Biochemist: The target is a DUF3088 domain-containing protein from Pseudomonadota: MNTPKHPILYLLTTNFSDPEAGPGVYYCPYCIRIEGLLSAFHILRETLKIEYVDFAKPRGTLPDLTGEQNQSCPQLVFPDGDDEISAQWSVSGVGKVRAINNTRHIEAYISNRYGLPLRHP

The starting nanobody, numbered sequentially along its chain, is: DVQLQASGGGSVQAGGSLRLSCVASQNLDDFWAVGWYRQVPGSQRERVALIIYESILYAGSVEGRFTISRDNAKNSIYLQMNNLKPEDSAVYYCRAYRGRNYWGQGTQVTVSS

Predicted structure:
Amino acid sequence: MNTPKHPILYLLTTNFSDPEAGPGVYYCPYCIRIEGLLSAFHILRETLKIEYVDFAKPRGTLPDLTGEQNQSCPQLVFPDGDDEISAQWSVSGVGKVRAINNTRHIEAYISNRYGLPLRHP
Amino acid sequence: DVQLQASGGGSVQAGGSLRLSCVASQNLDDFWAVGWYRQVPGSQRERVALIIYESILYAGSVEGRFTISRDNAKNSIYLQMNNLKPEDSAVYYCRAYRGRNYWGQGTQVTVSS
């Protein structure tokens, strides 16, 4: 069996501040799409490691894995390298680390890896 | 609030060994990541070793020579440093992460040729 360890899913916490966007609290529209998947397909919370990070950089453990220049969320991180599905979308992190940092690719990975419905076009 | 206390630094000749210890003021079982970092003056702090969930990552320059471990019963994180080189000289900081970072005060390691 050539299945790697489960990746780590990084999401911004709900209700964050961003001084450059102005006063108030915000949510990340890309992270909320992934939260929708977690709510719709409960197996994902049992399977993925999920780390919530604050908006302000450095974002938790992300820069240790993907570098200071790649801290976007949502992000799916493979600390031990790619699996057979992730390689088509992943980018290099620090050392052997791979990551998917595009929301549509994360959605596609999740659908293919876990046999879930595809994102409707 | 978690306090981290690092110790075990010192001076050693190249080829020697040191063991760094970091004791937490409370239990570390819930921490998502623990690690050791180092910094020389004028440079950014760099990751040396990190335990994150079930994965262990090392900087390429220390792989095969350094070993990170944790002992949750003793609320402790360790870094065994073998075959030390002058370029390993730095202040070493322990880190624990659970939604926020907790850093130790650092311990100086000096490796002479």

Structural biologist: Every structure and every effect on binding here is a computer prediction rather than a measurement.

Biochemist: The first variant has A to S at position 33 in CDR1, where the alanine just grazes target T61. What is the expected effect on binding?

Structural biologist: Essentially none is expected, so the starting design remains our template, the best so far. The pose shifts, and S33 hydrogen-bonds to target D64 while binder Y37 stops doing so. With other contacts also reshuffled, gains and losses probably cancel.

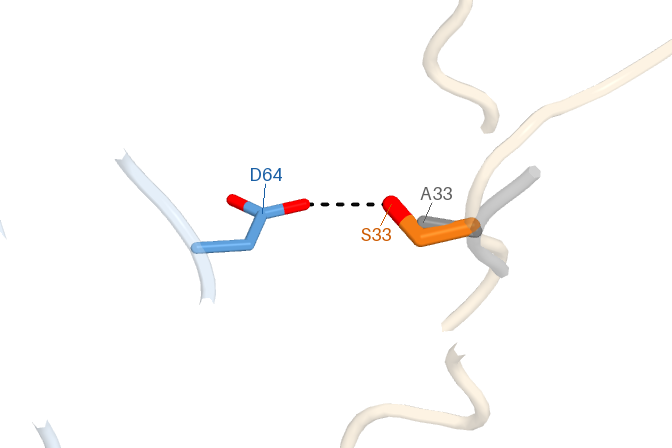
A to S at position 33 near target D64, with the old binder laid onto the new pose (old side chain gray, new orange, target residues blue). Here and below, any dashes link polar atoms that lie close in one sampled model; some don't hold up in repeat predictions, and the text doesn't count them.

Biochemist: Binder L57 in CDR2 rests against target L65 and V97. Does L to F at position 57 leave less affinity than the template has?

Structural biologist: Yes, far less is predicted, and no reliable pose emerges. That hydrophobic patch may fit a leucine but lack room for a rigid ring.

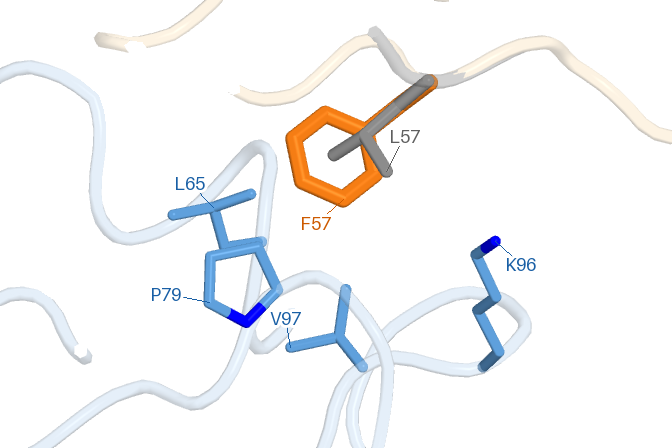
L to F at position 57, with target L65, P79, K96 and V97.

Biochemist: Take E to W at position 54 with R to N at position 95. E54 contacts target K5 and salt-bridges K49, while R95 in CDR3 bonds to target D64 and the G60 backbone. Would this strengthen the grip?

Structural biologist: No, the predicted grip is much weaker, with no dependable pose. Each replacement removes a charge that formed a salt bridge, a plausible cause, though their effects can't be separated.

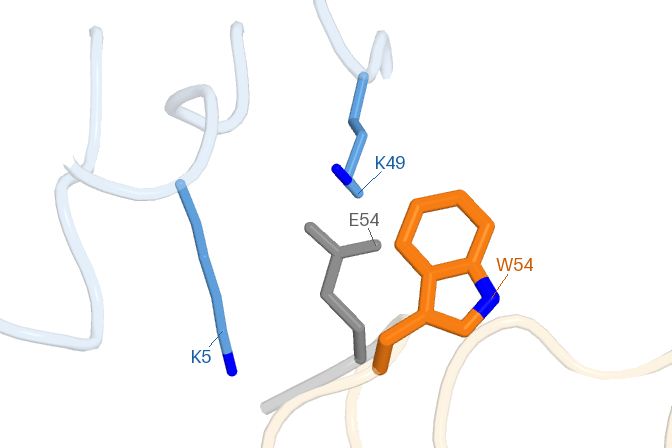
E to W at position 54, laid onto the template's pose beside target K5 and K49.

Biochemist: Y53 in CDR2 lies against target I8 and K49. What should Y to F at position 53 do?

Structural biologist: It is expected to diminish binding, and the pose becomes uncertain. Only the hydroxyl is removed, so a polar tip may matter here. The template shows no hydrogen bond from it, however, so the contacts don't explain the loss.

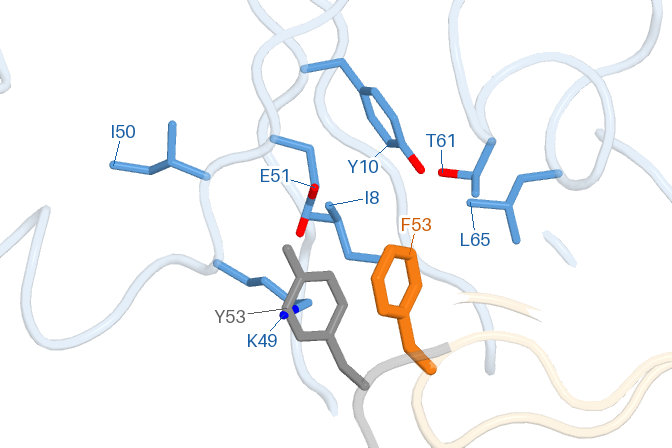
Y to F at position 53, with target residues including I8, K49 and E51.

Biochemist: Now I to V at position 52, with R to N at position 95. I52 nestles among target I8, T61 and L65, and R95 pairs with target D64. Is less affinity retained?

Structural biologist: Yes, much less is predicted, without a trustworthy pose. Valine may underfill the patch and asparagine cannot form the salt bridge, so either could be responsible.

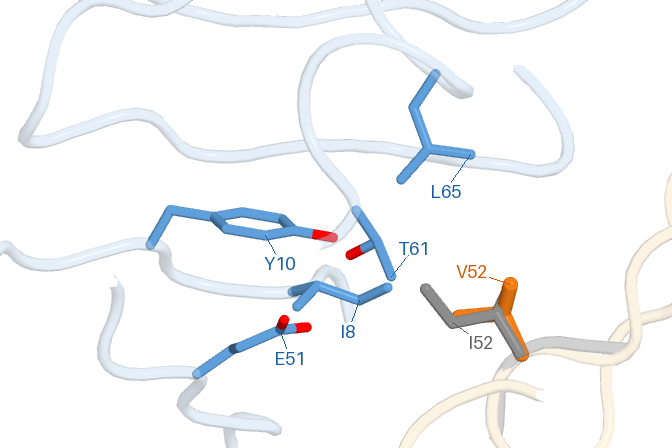
I to V at position 52, laid onto the template's pose near target I8, T61 and L65.

Biochemist: What about I to F at position 52, on that same patch, with Y to H at position 97? Binder Y97 hydrogen-bonds to target E51 and touches G60 and T61. Does the grip tighten?

Structural biologist: No, it is predicted to weaken greatly, and no pose is convincing. Phenylalanine might crowd the patch, or histidine might fall short of the tyrosine's contacts.

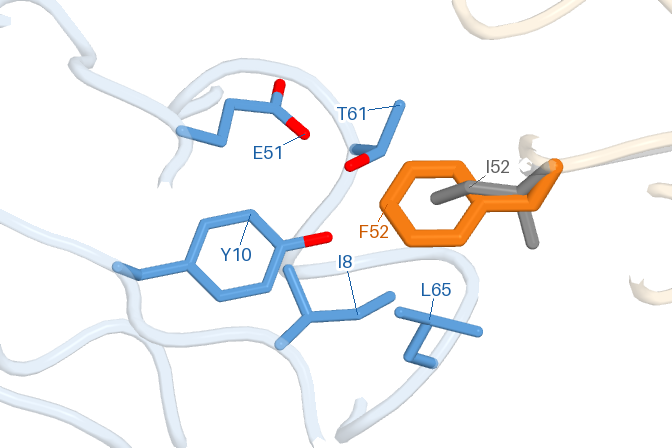
I to F at position 52, laid onto the template's pose near target I8, T61 and L65.

Biochemist: Next is E to D at position 54, where glutamate meets target K5 and K49. What is the expected effect?

Structural biologist: It is expected to enhance binding, and this becomes the template. D54 keeps the K49 salt bridge and the K5 contact, and adds a backbone hydrogen bond with K5. The shorter acid probably draws the loop closer while still complementing the lysines.

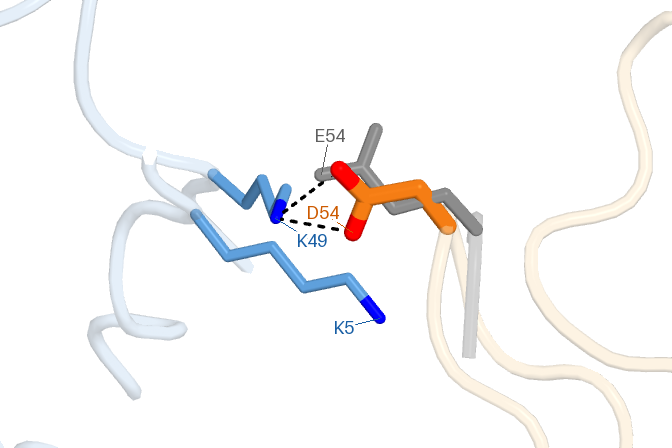
E to D at position 54, with target K5 and K49.

Biochemist: On this template, does A to S at position 33, where alanine brushes target T61, leave less affinity?

Structural biologist: Yes, less is predicted. Serine again bonds to target D64 at the expense of binder Y37, and binder I52 again leaves target I8. This time D54 also loses its packing against target K5, which may tip the balance despite new contacts from binder W32 and Y53.

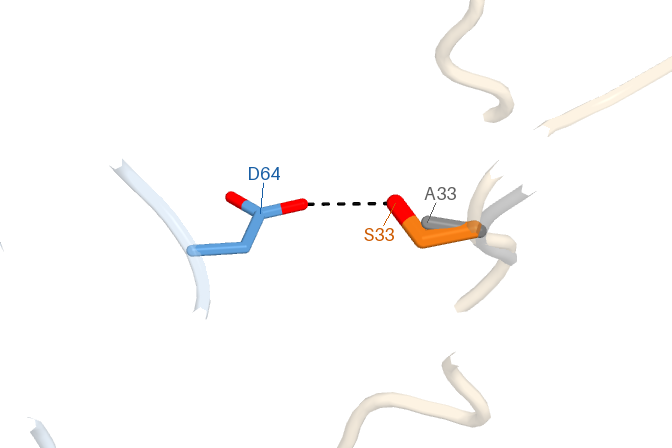
A to S at position 33 near target D64, with the old binder laid onto the new pose.

Biochemist: Consider D to E at position 30 in CDR1 with N to Y at position 101 in CDR3. Neither old residue touches the target consistently. Would they strengthen the grip?

Structural biologist: Yes, the computed grip is stronger, and both enter the template. Y101 lies against target G60 and hydrogen-bonds to the backbone of G60 and T61, while binder L57 trades target L65 for K96. Glycine leaves backbone accessible to a ring, so tyrosine is the likelier contributor. E30 makes no lasting contact, but this pair doesn't isolate either replacement.

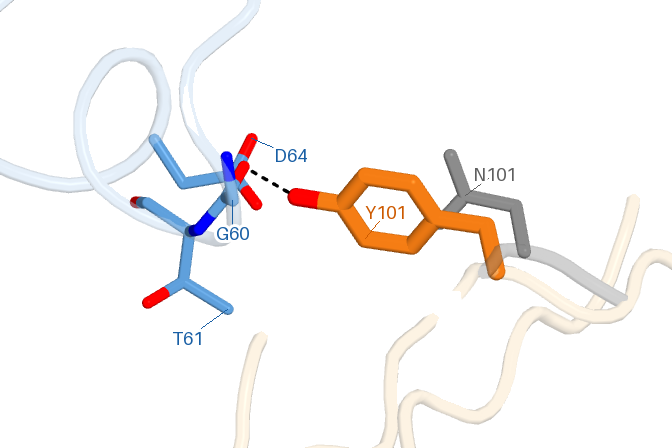
N to Y at position 101, with target G60, T61 and D64.

Biochemist: Then A to S at position 33 with V to I at position 34. The alanine skims target T61, and the valine has no regular partner on the target. What is expected?

Structural biologist: Binding is expected to fall sharply, with no reliable pose. Serine hasn't helped before, and the larger isoleucine might disturb the nanobody's own packing, but that is conjecture.

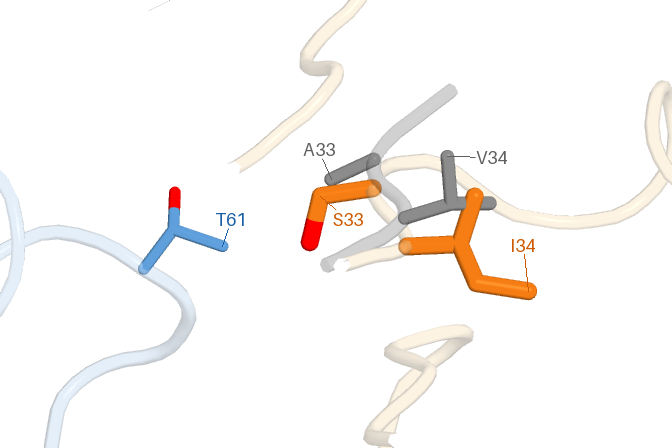
A to S at position 33 and V to I at position 34, with target T61.

Biochemist: Another pair is I to P at position 52 and Y to H at position 101. I52 covers target I8, T61 and L65, and Y101 bonds to the target backbone at G60 and T61. Does affinity drop?

Structural biologist: Yes, it is predicted to drop steeply, leaving the pose unresolved. Proline could distort CDR2, and histidine has less reach than tyrosine. Either might account for it.

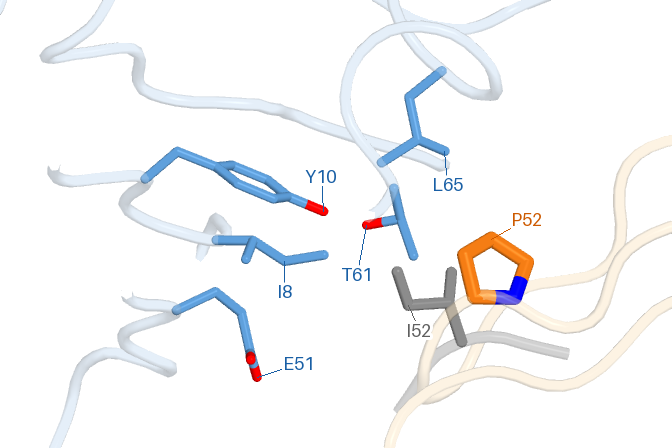
I to P at position 52, with target residues including I8, T61 and L65.

Biochemist: Would Y to Q at position 53, replacing the ring against target I8 and K49, strengthen the grip?

Structural biologist: No, predicted binding stays roughly where it was, and the template stands. Q53 keeps K49 but loses I8, while binder W32 settles against target K49, I50 and E51, perhaps compensating. Together with the phenylalanine result, this suggests that a long side chain with a polar end suits the site.

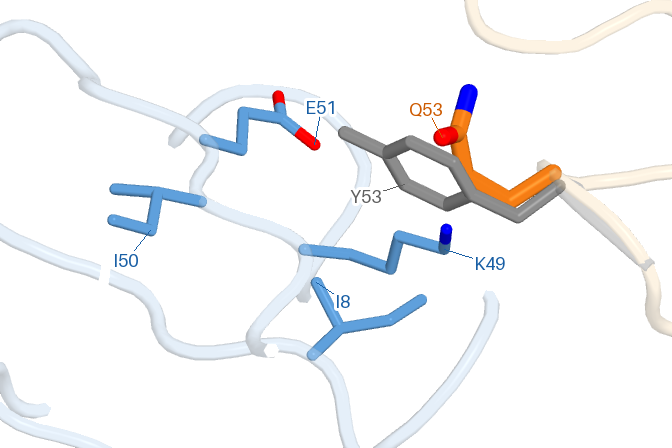
Y to Q at position 53, with target I8, K49, I50 and E51.

Biochemist: F31 in CDR1 has no stable contact with the target. What is the expected effect of F to N at position 31?

Structural biologist: It is expected to enhance binding greatly, and it joins the template. N31 makes no stable contact either. Elsewhere, binder Y53 now packs and hydrogen-bonds with target E51, binder Y97 gives up its bond to E51, and binder L57 returns from target K96 to L65. Removing the ring may let the loops settle differently, though the contacts don't explain so large a gain.

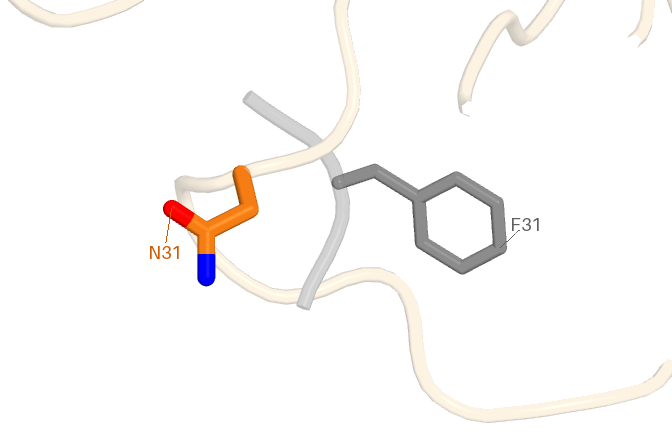
F to N at position 31, with no target residue close enough to be drawn.

Biochemist: L28, also in CDR1, has no consistent target contact. Does L to V at position 28 cost affinity?

Structural biologist: No, the variant is predicted to retain about the same, so we keep leucine. Valine doesn't engage the target either, which is probably why trimming this side chain matters little.

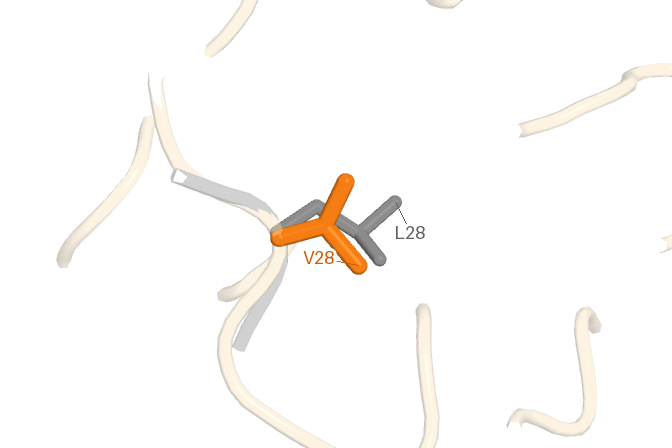
L to V at position 28, with no target residue close enough to be drawn.

Biochemist: Binder R95 forms a salt bridge with target D64. Would R to K at position 95 strengthen the grip?

Structural biologist: No, it weakens the modelled grip. Lysine keeps the salt bridge, but binder Y101 loses a hydrogen bond the template makes to the target's P58 backbone. Charge alone seems insufficient, and arginine's broad, flat end may help position the neighboring contacts.

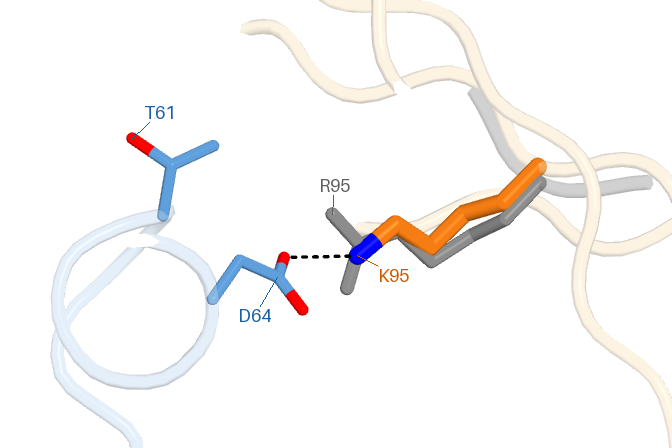
R to K at position 95, with target T61 and D64.

Biochemist: Take Y to G at position 53 with Y to H at position 101. Y53 contacts target I8, K49 and E51, and Y101 packs and bonds along the target backbone at P58 and G60. What should happen?

Structural biologist: Binding is expected to diminish greatly. G53 only grazes K49, and H101 holds G60 but not P58. Binder D54 gains a hydrogen bond to target H6 yet loses its K49 salt bridge, and binder L50 leaves target D64. Both smaller residues give up contacts, so both may contribute.

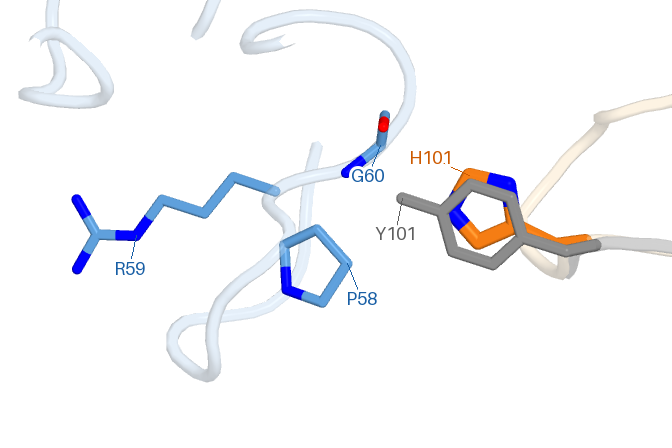
Y to H at position 101, with target P58, R59 and G60.

Biochemist: With Y to T at position 101 alone, replacing the ring on target P58 and G60, is less affinity retained?

Structural biologist: Yes, less is predicted. T101 makes no lasting contact, and framework R47 of the binder no longer presses on target D64. Threonine has a hydroxyl but is apparently too short to reach the loop, which supports a real role for tyrosine.

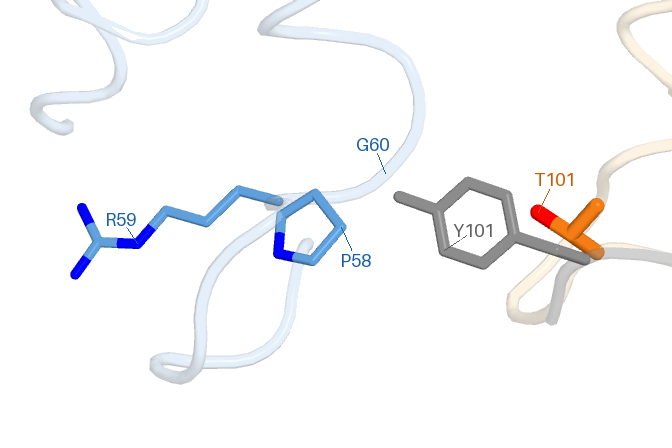
Y to T at position 101, with target P58, R59 and G60.

Biochemist: And Y to T at position 53, where tyrosine touches target I8 and K49 and hydrogen-bonds to E51? Would that strengthen the grip?

Structural biologist: No, the predicted grip is far weaker. T53 still touches I8 and K49 but misses E51, and binder D54 loses its salt bridge to target K49. A short, branched polar residue probably can't span the site or support its neighbor.

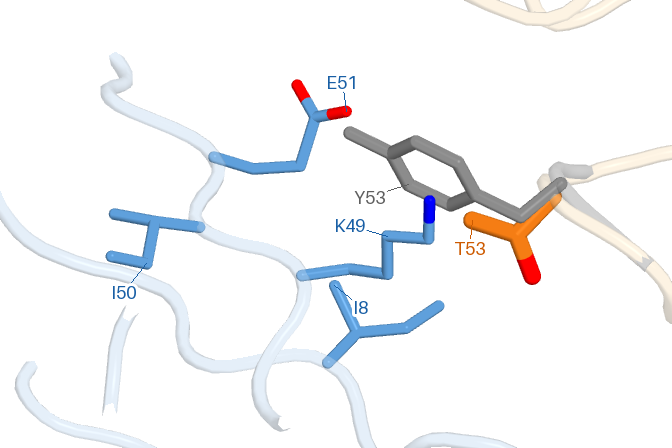
Y to T at position 53, with target I8, K49, I50 and E51.

Biochemist: Which design comes out best overall?

Structural biologist: The one carrying D to E at position 30, F to N at 31, E to D at 54 and N to Y at 101. It is predicted to bind far better than the start, with a confidently modelled interface: DVQLQASGGGSVQAGGSLRLSCVASQNLDENWAVGWYRQVPGSQRERVALIIYDSILYAGSVEGRFTISRDNAKNSIYLQMNNLKPEDSAVYYCRAYRGRYYWGQGTQVTVSS

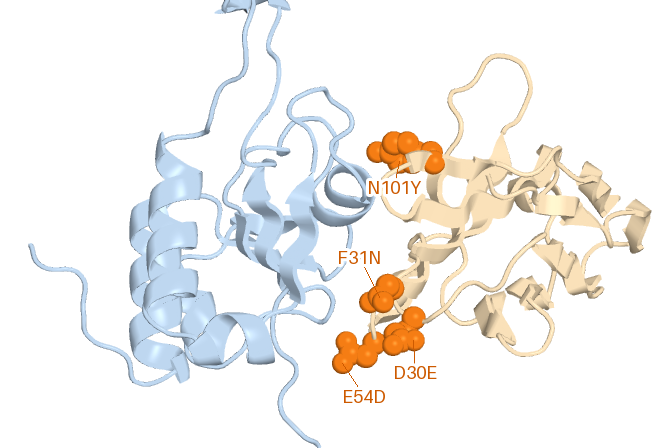
The final complex, with the target pale blue, the binder pale orange and the side chains that differ from the start as orange spheres.

Biochemist: So what does this target want from a binder?

Structural biologist: The predictions favor aliphatic I52 and L57 over the patch formed by target I8, T61, L65 and V97. They favor a short acid at binder position 54 beside target K5 and K49, and a long, polar-tipped residue at 53, where tyrosine reaches target E51. Binder S55 adds a hydrogen bond to target D80.

Target D64 is a hub, paired with binder R95 and surrounded by Y37, R47 and L50. Binder Y97 and Y101 cover the stretch around target G60, with Y101 bonding to its backbone. Away from direct contact, asparagine is favored over phenylalanine at binder position 31.

The predictions discourage phenylalanine at binder positions 53 and 57, threonine at 53 and 101, and lysine at 95, while serine at 33 is neutral at best. Replacements at 52 and 97 fare poorly too, but they appear only in pairs, so the case for keeping those residues is less certain.